# Minibinder variants against a bacterial CHRD domain-containing protein

The starting design is a 71-residue minibinder that lays one strand alongside a strand of its target, a bacterial CHRD domain-containing protein, and rests a helix on the neighbouring surface.

Target sequence: MGHLFLESETRQLQKDEIAGRVTTDRQSSWFSGHFPDNPILPGIAQLKMVADLIAASRDDGRHMTGLSRVKFRKIVKPGEILDIFATFVQIKEQYVFRITSGTDEVCSGVILFAKKNTL

Starting design: NIKKRTERMKIEKEGRKFNVEIRYRGLEATVYVKELDEKGEVINRLELVRGAGAPMDSIDSVLDFIIEHFN

In silico complex, binder last:
């Protein structure tokens, strides 16, 4: 398991906005086995970072139920700092997110979020 | 001369059932995963687009992500 920094730098820009920053430490388990002499951050690790950021920033009884239009644009190497921005679209129950490294967008997509049996 | 190709597979992992479809178009691949309940209804879904220069995630790791996060 890698180490995520979900710290004081996570802030709510607007009511429905989340921003966070993740350091891709080369000691992170996400790089283990990916690949012995060419370490790259798996796409799934990036999605886990977004999911964890949302979970740490909100507790509204909704759970992830899908991913849509997720596109990986650029390989992320150890030591890159990733900025994550996510906006909740209330009427669609979705987070629209993007991940950047510096000025480069490395991933974007939509996370489907729905309430469980809310009485 | 074939620009488009589709692969389909059915995978069971940790007691959960998944239909996986991979559509190739040029250098881009779109991975669709649907998780099914006991009645065959879709309860979770995922769509990933993998373009040129994108990370190389295995299907196994994608299914693990669903198992961990989609419930």
């Amino acid at each position: 398991m890698g180490h995520l920094f979900l710290e004081s730098e996570t802030r709510q820009l607007q009511k429905d906005e989340i921003a966070g920053r993740v350091t891709t430490d080369r000691q992170s388990s996400w790089f283990s086995g990916h690949f012995p002499d060419n370490p790259i951050l798996p796409g799934i690790a990036q999605l886990k970072m977004v999911a964890d950021l949302i979970a740490a920033s909100r507790d509204d009884g909704r759970h992830m139920t899908g991913l849509s239009r997720v596109k990986f644009r650029k390989i992320v190497k150890p030591g890159e700092i990733l900025d994550i921005f996510a906006t909740f679209v209330q009427i669609k129950e979705q987070y629209v997110f993007r991940i950047t490294s510096g000025t480069d967008e490395v991933c974007s997509g939509v996370i489907l979020f729905a309430k469980k049996n809310t009485l | 001369n074939i620009k488009k190709r589709t692969e389909r597979m059915k995978i069971e992992k940790e007691g959960r059932k998944f239909n996986v479809e991979i559509r190739y178009r040029g250098l881009e691949a779109t991975v669709y995963v649907k998780e099914l309940d006991e009645k065959g209804e879709v309860i979770n879904r995922l769509e990933l687009v993998r373009g040129a220069g994108a990370p190389m995630d295995s299907i196994d790791s994608v299914l693990d992500f669903i198992i961990e996060h989609f419930n």

All structures and outcomes here come from a structural model, so they are plausible predictions that no experiment has checked.

On the binder's fourth strand, R45, E47 and V49 form backbone hydrogen bonds along target L67, V70 and F72, while binder L46 and L48 add nonpolar contact with the same stretch. From the binder's helix, F65 reaches into a largely hydrophobic patch made of target I44, L47, K48, M64 and L67. Just past the helix, binder F70 covers target M64 through L67. Binder D57 meets the start of a target helix, and binder E28 and E68 form salt bridges with target K71 and K48, respectively.

Each step mutates the working design, the highest-ranked binder so far, and is compared with it.

## The paired strand, the helix and the tail

Step 1 combines E47N in the fourth strand with F70T in the C-terminal tail, and the predicted effect is negative. The model cannot place this variant reliably on the target, so its contacts are unknown. Threonine offers much less surface than phenylalanine for covering target M64 through L67, and asparagine removes a charge from the paired strand. Either could contribute.

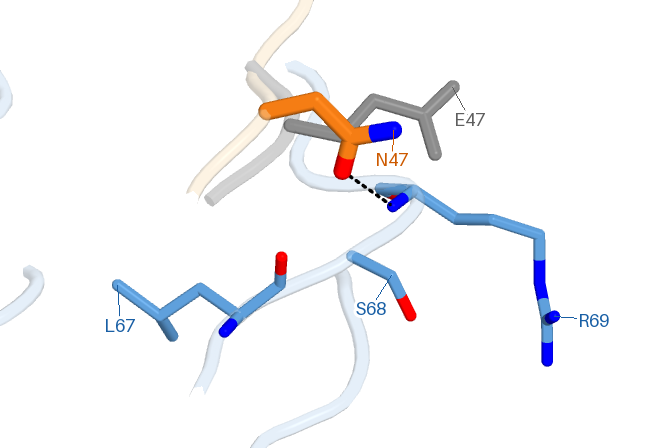
Binder mutation E47N near target L67, S68 and R69, with the old side chain in gray, the new one in orange and target residues in blue. These views use one predicted model apiece and draw its polar contacts as dashes; the description keeps to bonds found in a majority of the models.

Step 2, L48I in the strand with F65M in the helix, ranks lower. Binder L48 normally lies against target V70 and F72, and F65 occupies the hydrophobic patch, but this variant has no dependable binding position. Both replacements are nonpolar, which suggests that shape matters at one or both sites.

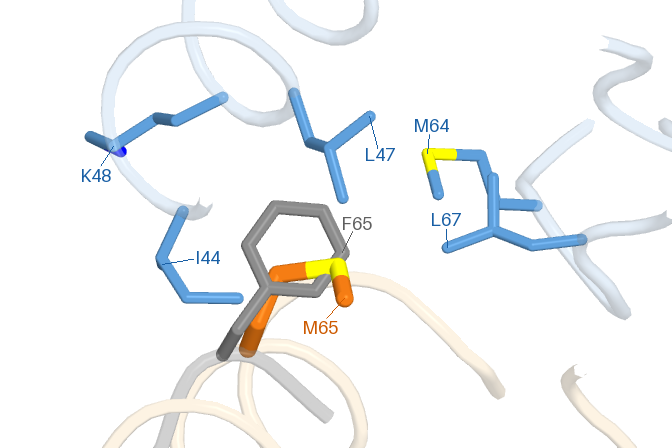
Binder mutation F65M among target I44, L47, K48, M64 and L67.

In step 3, N71D at the binder's C-terminus is predicted to be neutral. The asparagine only grazes target H63, M64 and K116. The aspartate settles against K116, and binder H69 gains contact with target K48. An acid suits a neighbouring lysine, but a chain end may be too mobile to profit, and the mutation is not kept.

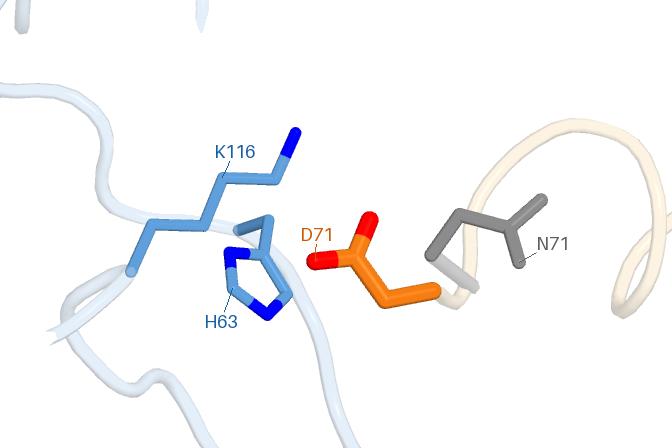
Binder mutation N71D beside target H63 and K116.

Step 4 pairs N44L in the strand with F65W in the helix and is predicted to be deleterious. Binder N44 makes only glancing contact with target T65, whereas F65 is central to the interface. The variant's placement is uncertain. Tryptophan may be too bulky for the patch, although this step alone cannot separate the mutations.

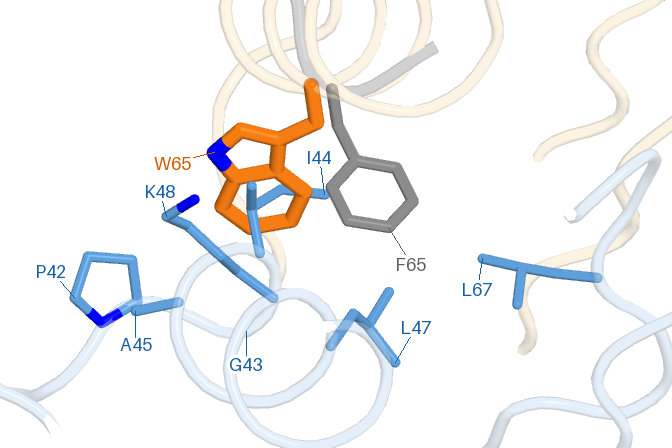
Binder mutation F65W, with the variant overlaid on the earlier design's pose, near target I44, L47, K48 and L67.

Step 5 makes F65L alone, and the variant ranks lower. Leucine still touches target I44, L47 and K48 but no longer reaches M64 or L67. Target F72 also loses its contact with binder L48 and its backbone hydrogen bond with binder V49. New contacts from binder N44 to target T65 and from binder H69 to target A51 do not compensate. The phenyl ring probably matters because it spans the gap between the target's helix and strand.

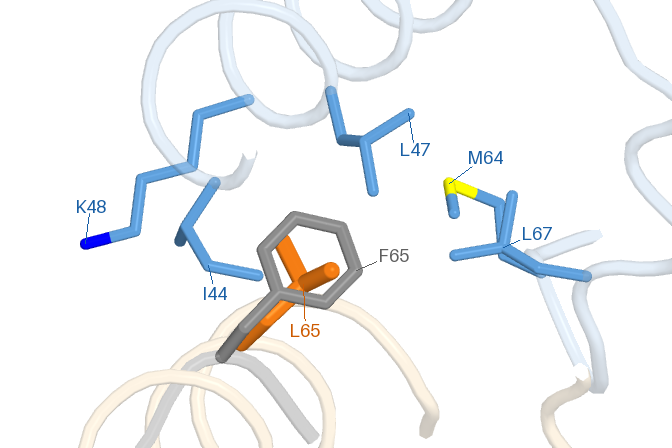
Binder mutation F65L with target I44, L47, K48, M64 and L67.

## The loop before the helix

For step 6, D57L in the binder's loop, the predicted effect is neutral. Aspartate contacts target P42, G43 and I44 and hydrogen-bonds to the backbone of G43 and I44, as acids often do at the start of a helix. Leucine gives up those bonds and lies against target G43, I44 and F72. Elsewhere, binder V62 leaves target I44, and the backbone of binder N71 gains a hydrogen bond to target K116. The gains and losses appear to cancel, and D57 stays.

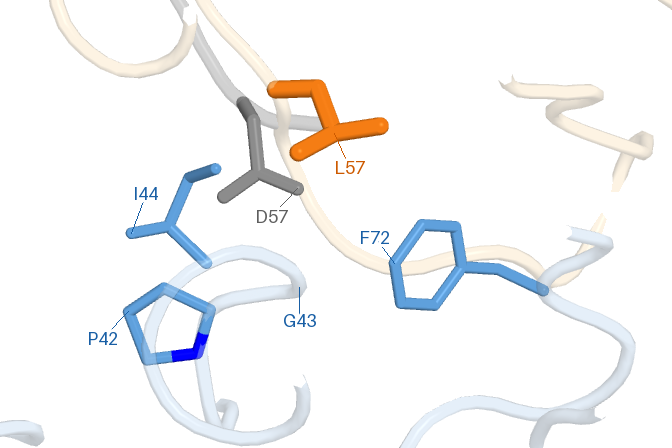
Binder mutation D57L next to target P42, G43, I44 and F72.

## Along the target strand

Step 7 makes N44L alone and ranks about level with the working design, so it is not carried forward. Either side chain only brushes target T65. Binder H69 gains contact with target K48, while binder V62 and F65 lose target I44 and M64, respectively. Since N44L is tolerated, F65W is the likelier cause of the decline in step 4.

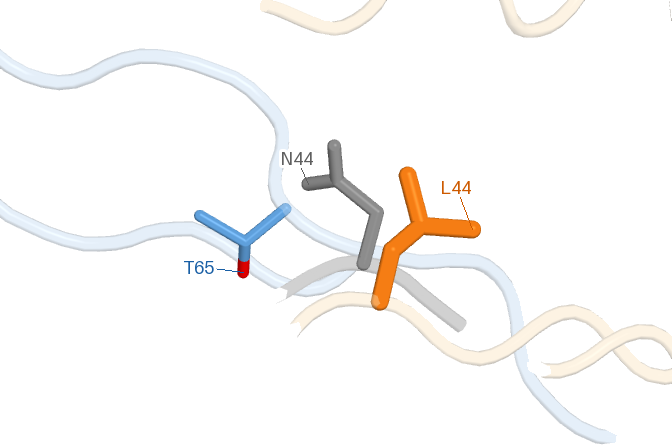
Binder mutation N44L beside target T65.

Step 8 makes L46V in the fourth strand, and the predicted effect is strongly positive. This variant becomes the working design. Both leucine and valine rest against target L67, so the contacts do not explain the large gain. One possibility is that valine, a β-branched residue that favors extended backbones, steadies the strand that pairs with the target.

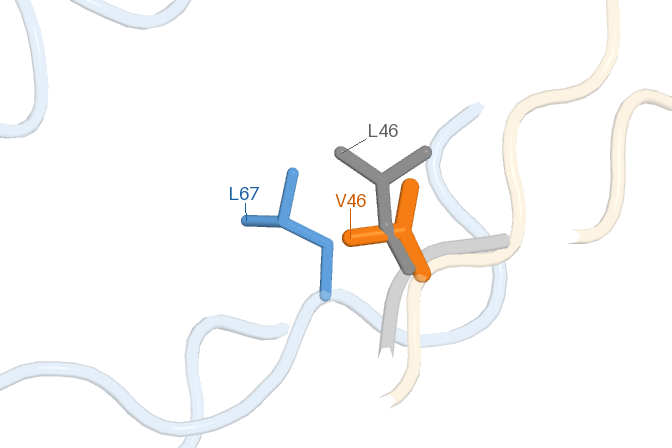
Binder mutation L46V beside target L67.

Step 9 changes the next residues along, E47Q and L48M, and ranks lower. In the working design, binder E47 lies against target R69 and hydrogen-bonds to its backbone. Glutamine loses both interactions while keeping the backbone pairing with target L67 and V70. Methionine retains target V70 and F72 but trades target L67 for L47, and binder R45 loses a backbone bond to target T65. The strand seems less well seated, though neither mutation can be singled out.

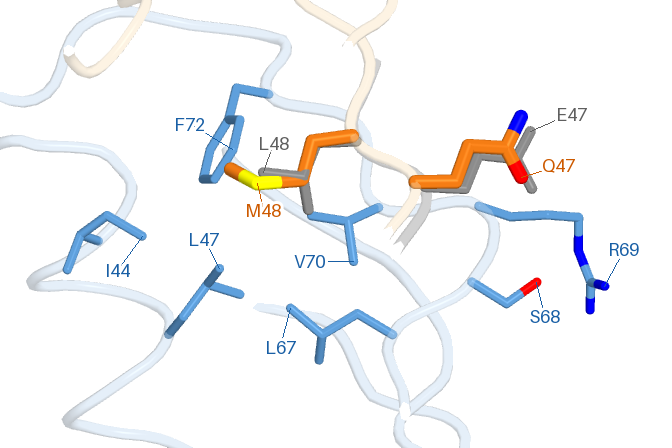
Binder mutations E47Q and L48M with target L47, L67, R69, V70 and F72.

In step 10, F70M in the tail is predicted to be beneficial, and it joins V46 in the working design. Methionine covers the same target residues as phenylalanine, M64, T65, G66 and L67, and binder H69 gains contact with target K48. A long, flexible nonpolar chain may follow this surface better than a rigid ring, while offering reach that the threonine of step 1 lacks.

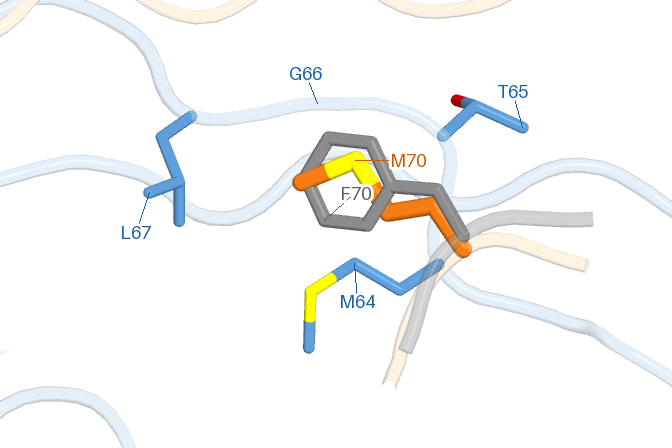
Binder mutation F70M over target M64, T65, G66 and L67.

Step 11 makes E47N alone, with a negative predicted effect. Asparagine keeps the backbone pairing with target L67 and V70 and the hydrogen bond to the backbone of R69, but no longer lies against that arginine. Every variant with an amide at binder position 47 ranks lower, including the one with glutamine, which matches glutamate in length. This suggests that a negative charge near target R69 helps, and E47 stays.

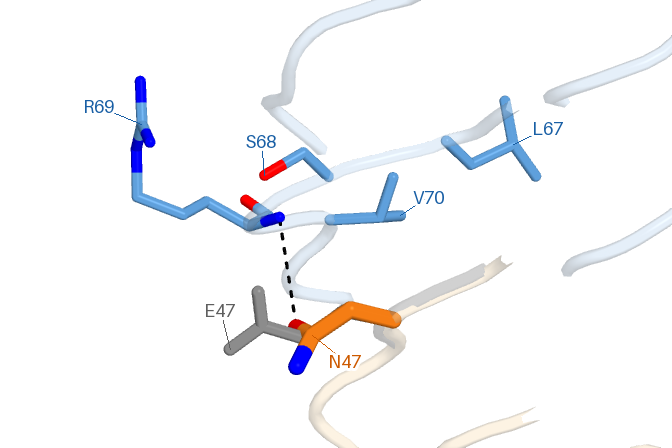
Binder mutation E47N alongside target L67, S68, R69 and V70.

## The target's lysines and F72

Step 12 combines E28R in the third strand with R50A in the fourth and is predicted to be neutral. The charge reversal removes the salt bridge to target K71 and leaves binder R28 without a lasting partner on the target. Alanine at binder position 50, like arginine, hardly reaches target F72. Binder G51 also loses its backbone bond to F72, and binder H69 loses contact with target M64. The salt bridge therefore looks dispensable, but neither mutation is kept.

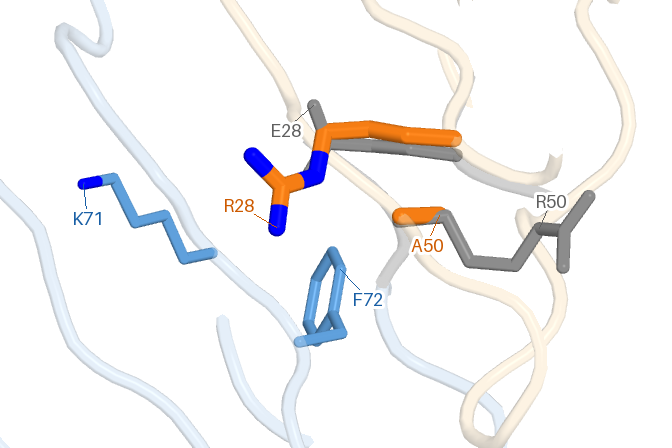
Binder mutations R50A and E28R near target K71 and F72.

Step 13 places F65N and E68Y in the helix, and the variant ranks far lower. The model finds no convincing arrangement for the complex. Asparagine puts a small polar group where the ring meets the hydrophobic patch, and tyrosine cannot form the salt bridge to target K48. Both losses are plausible causes, and their shares are unknown.

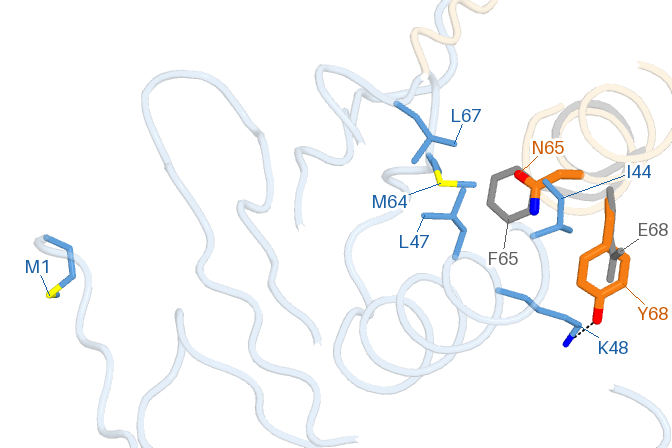
Binder mutations F65N and E68Y with target I44, L47, K48, M64 and L67.

Step 14 places V49E and R50Y in the fourth strand, and the predicted effect is positive. Both enter the working design. Glutamate preserves valine's backbone bonds to target V70 and F72 and its contact with K71, now with a complementary charge, although no salt bridge is modelled. Tyrosine rests against target F72, which arginine only skims. Binder P55 gains target F35 and I40, while binder E47, A54 and D57 lose their packing against target R69, R73 and P42, respectively. Aromatic contact, charge and a shift in the loop may each contribute, but the mutations are not tested separately.

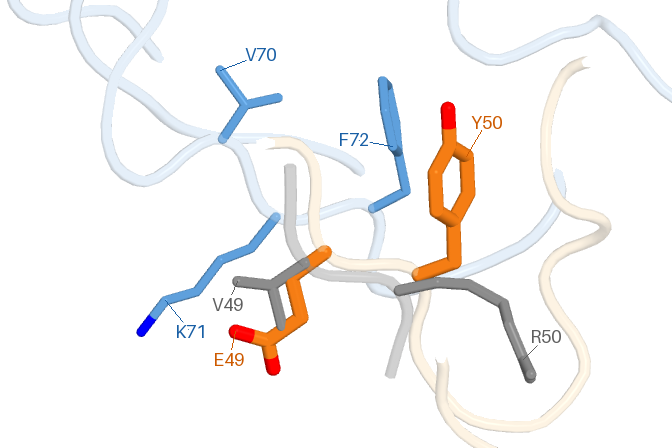
Binder mutations V49E and R50Y along target V70, K71 and F72.

## The strand near target T65

In step 15, R45I leaves the ranking essentially unchanged and is not adopted. Isoleucine makes the same backbone hydrogen bonds to target T65 and L67 as arginine. This binder position seems to work through its main chain, which would explain why such different side chains serve equally well.

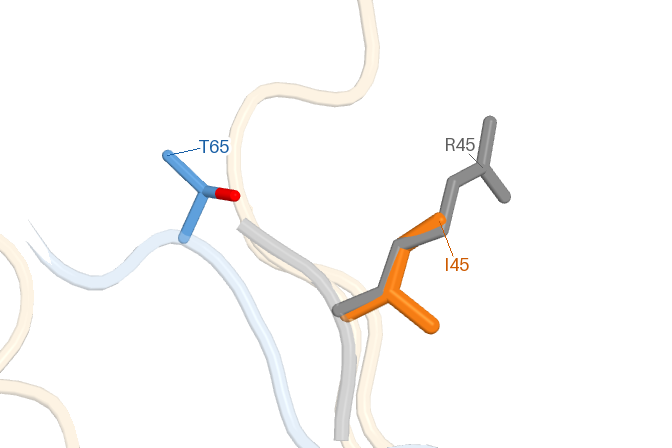
Binder mutation R45I beside target T65.

Step 16, I43V early in the fourth strand, is predicted to be neutral. Both side chains sit at the fringe of the interface, scarcely meeting target T65, so trimming a carbon probably changes little. The binder keeps I43.

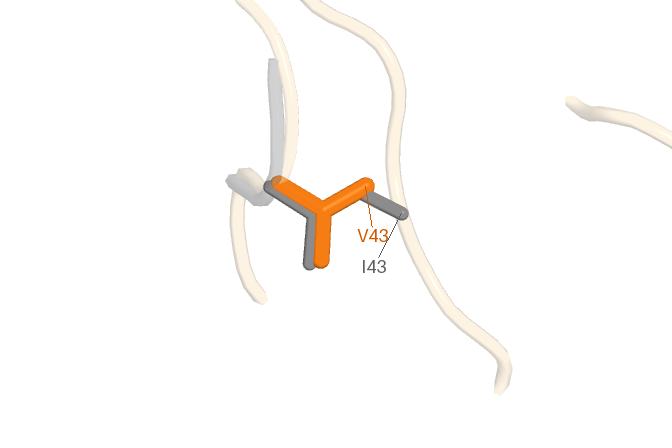
Binder mutation I43V, with no target residue close enough to be drawn.

## The whole interface

The best design carries L46V, V49E, R50Y and F70M, and it ranks far higher than the start in the predictions.

Final design: NIKKRTERMKIEKEGRKFNVEIRYRGLEATVYVKELDEKGEVINRVELEYGAGAPMDSIDSVLDFIIEHMN

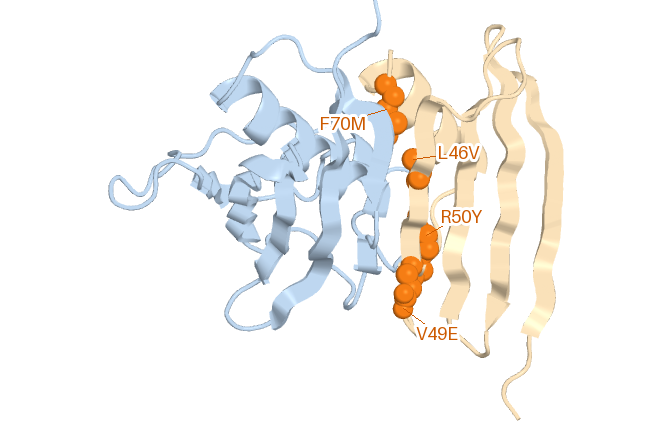
The final complex, with the target in pale blue, the binder in pale orange and side chains that differ from the start as orange spheres.

The predictions favor a binder whose backbone, from position 45 to 51, pairs with target T65, L67, V70 and F72. Along that stretch they prefer valine to leucine at 46, against target L67, and glutamate at 47, near target R69. Leucine remains at 48, against target V70 and F72, though its alternatives appear only alongside other mutations. Glutamate at 49 and tyrosine at 50 are favored as a pair, facing target K71 and F72.

Beside the strand, the predictions favor phenylalanine at binder position 65 to span the hydrophobic patch, and flexible, nonpolar methionine at 70. Binder E68 keeps its salt bridge to target K48, but its value is not isolated. Position 57 accepts either hydrogen-bonding aspartate or nonpolar leucine, and the substitutions tried at binder positions 28, 43, 44, 45 and 71 make little predicted difference.

The changes to avoid, on these predictions, are replacing the acid at binder position 47 with an amide and altering F65. Every variant with a smaller, larger or polar residue in place of that phenylalanine ranks lower.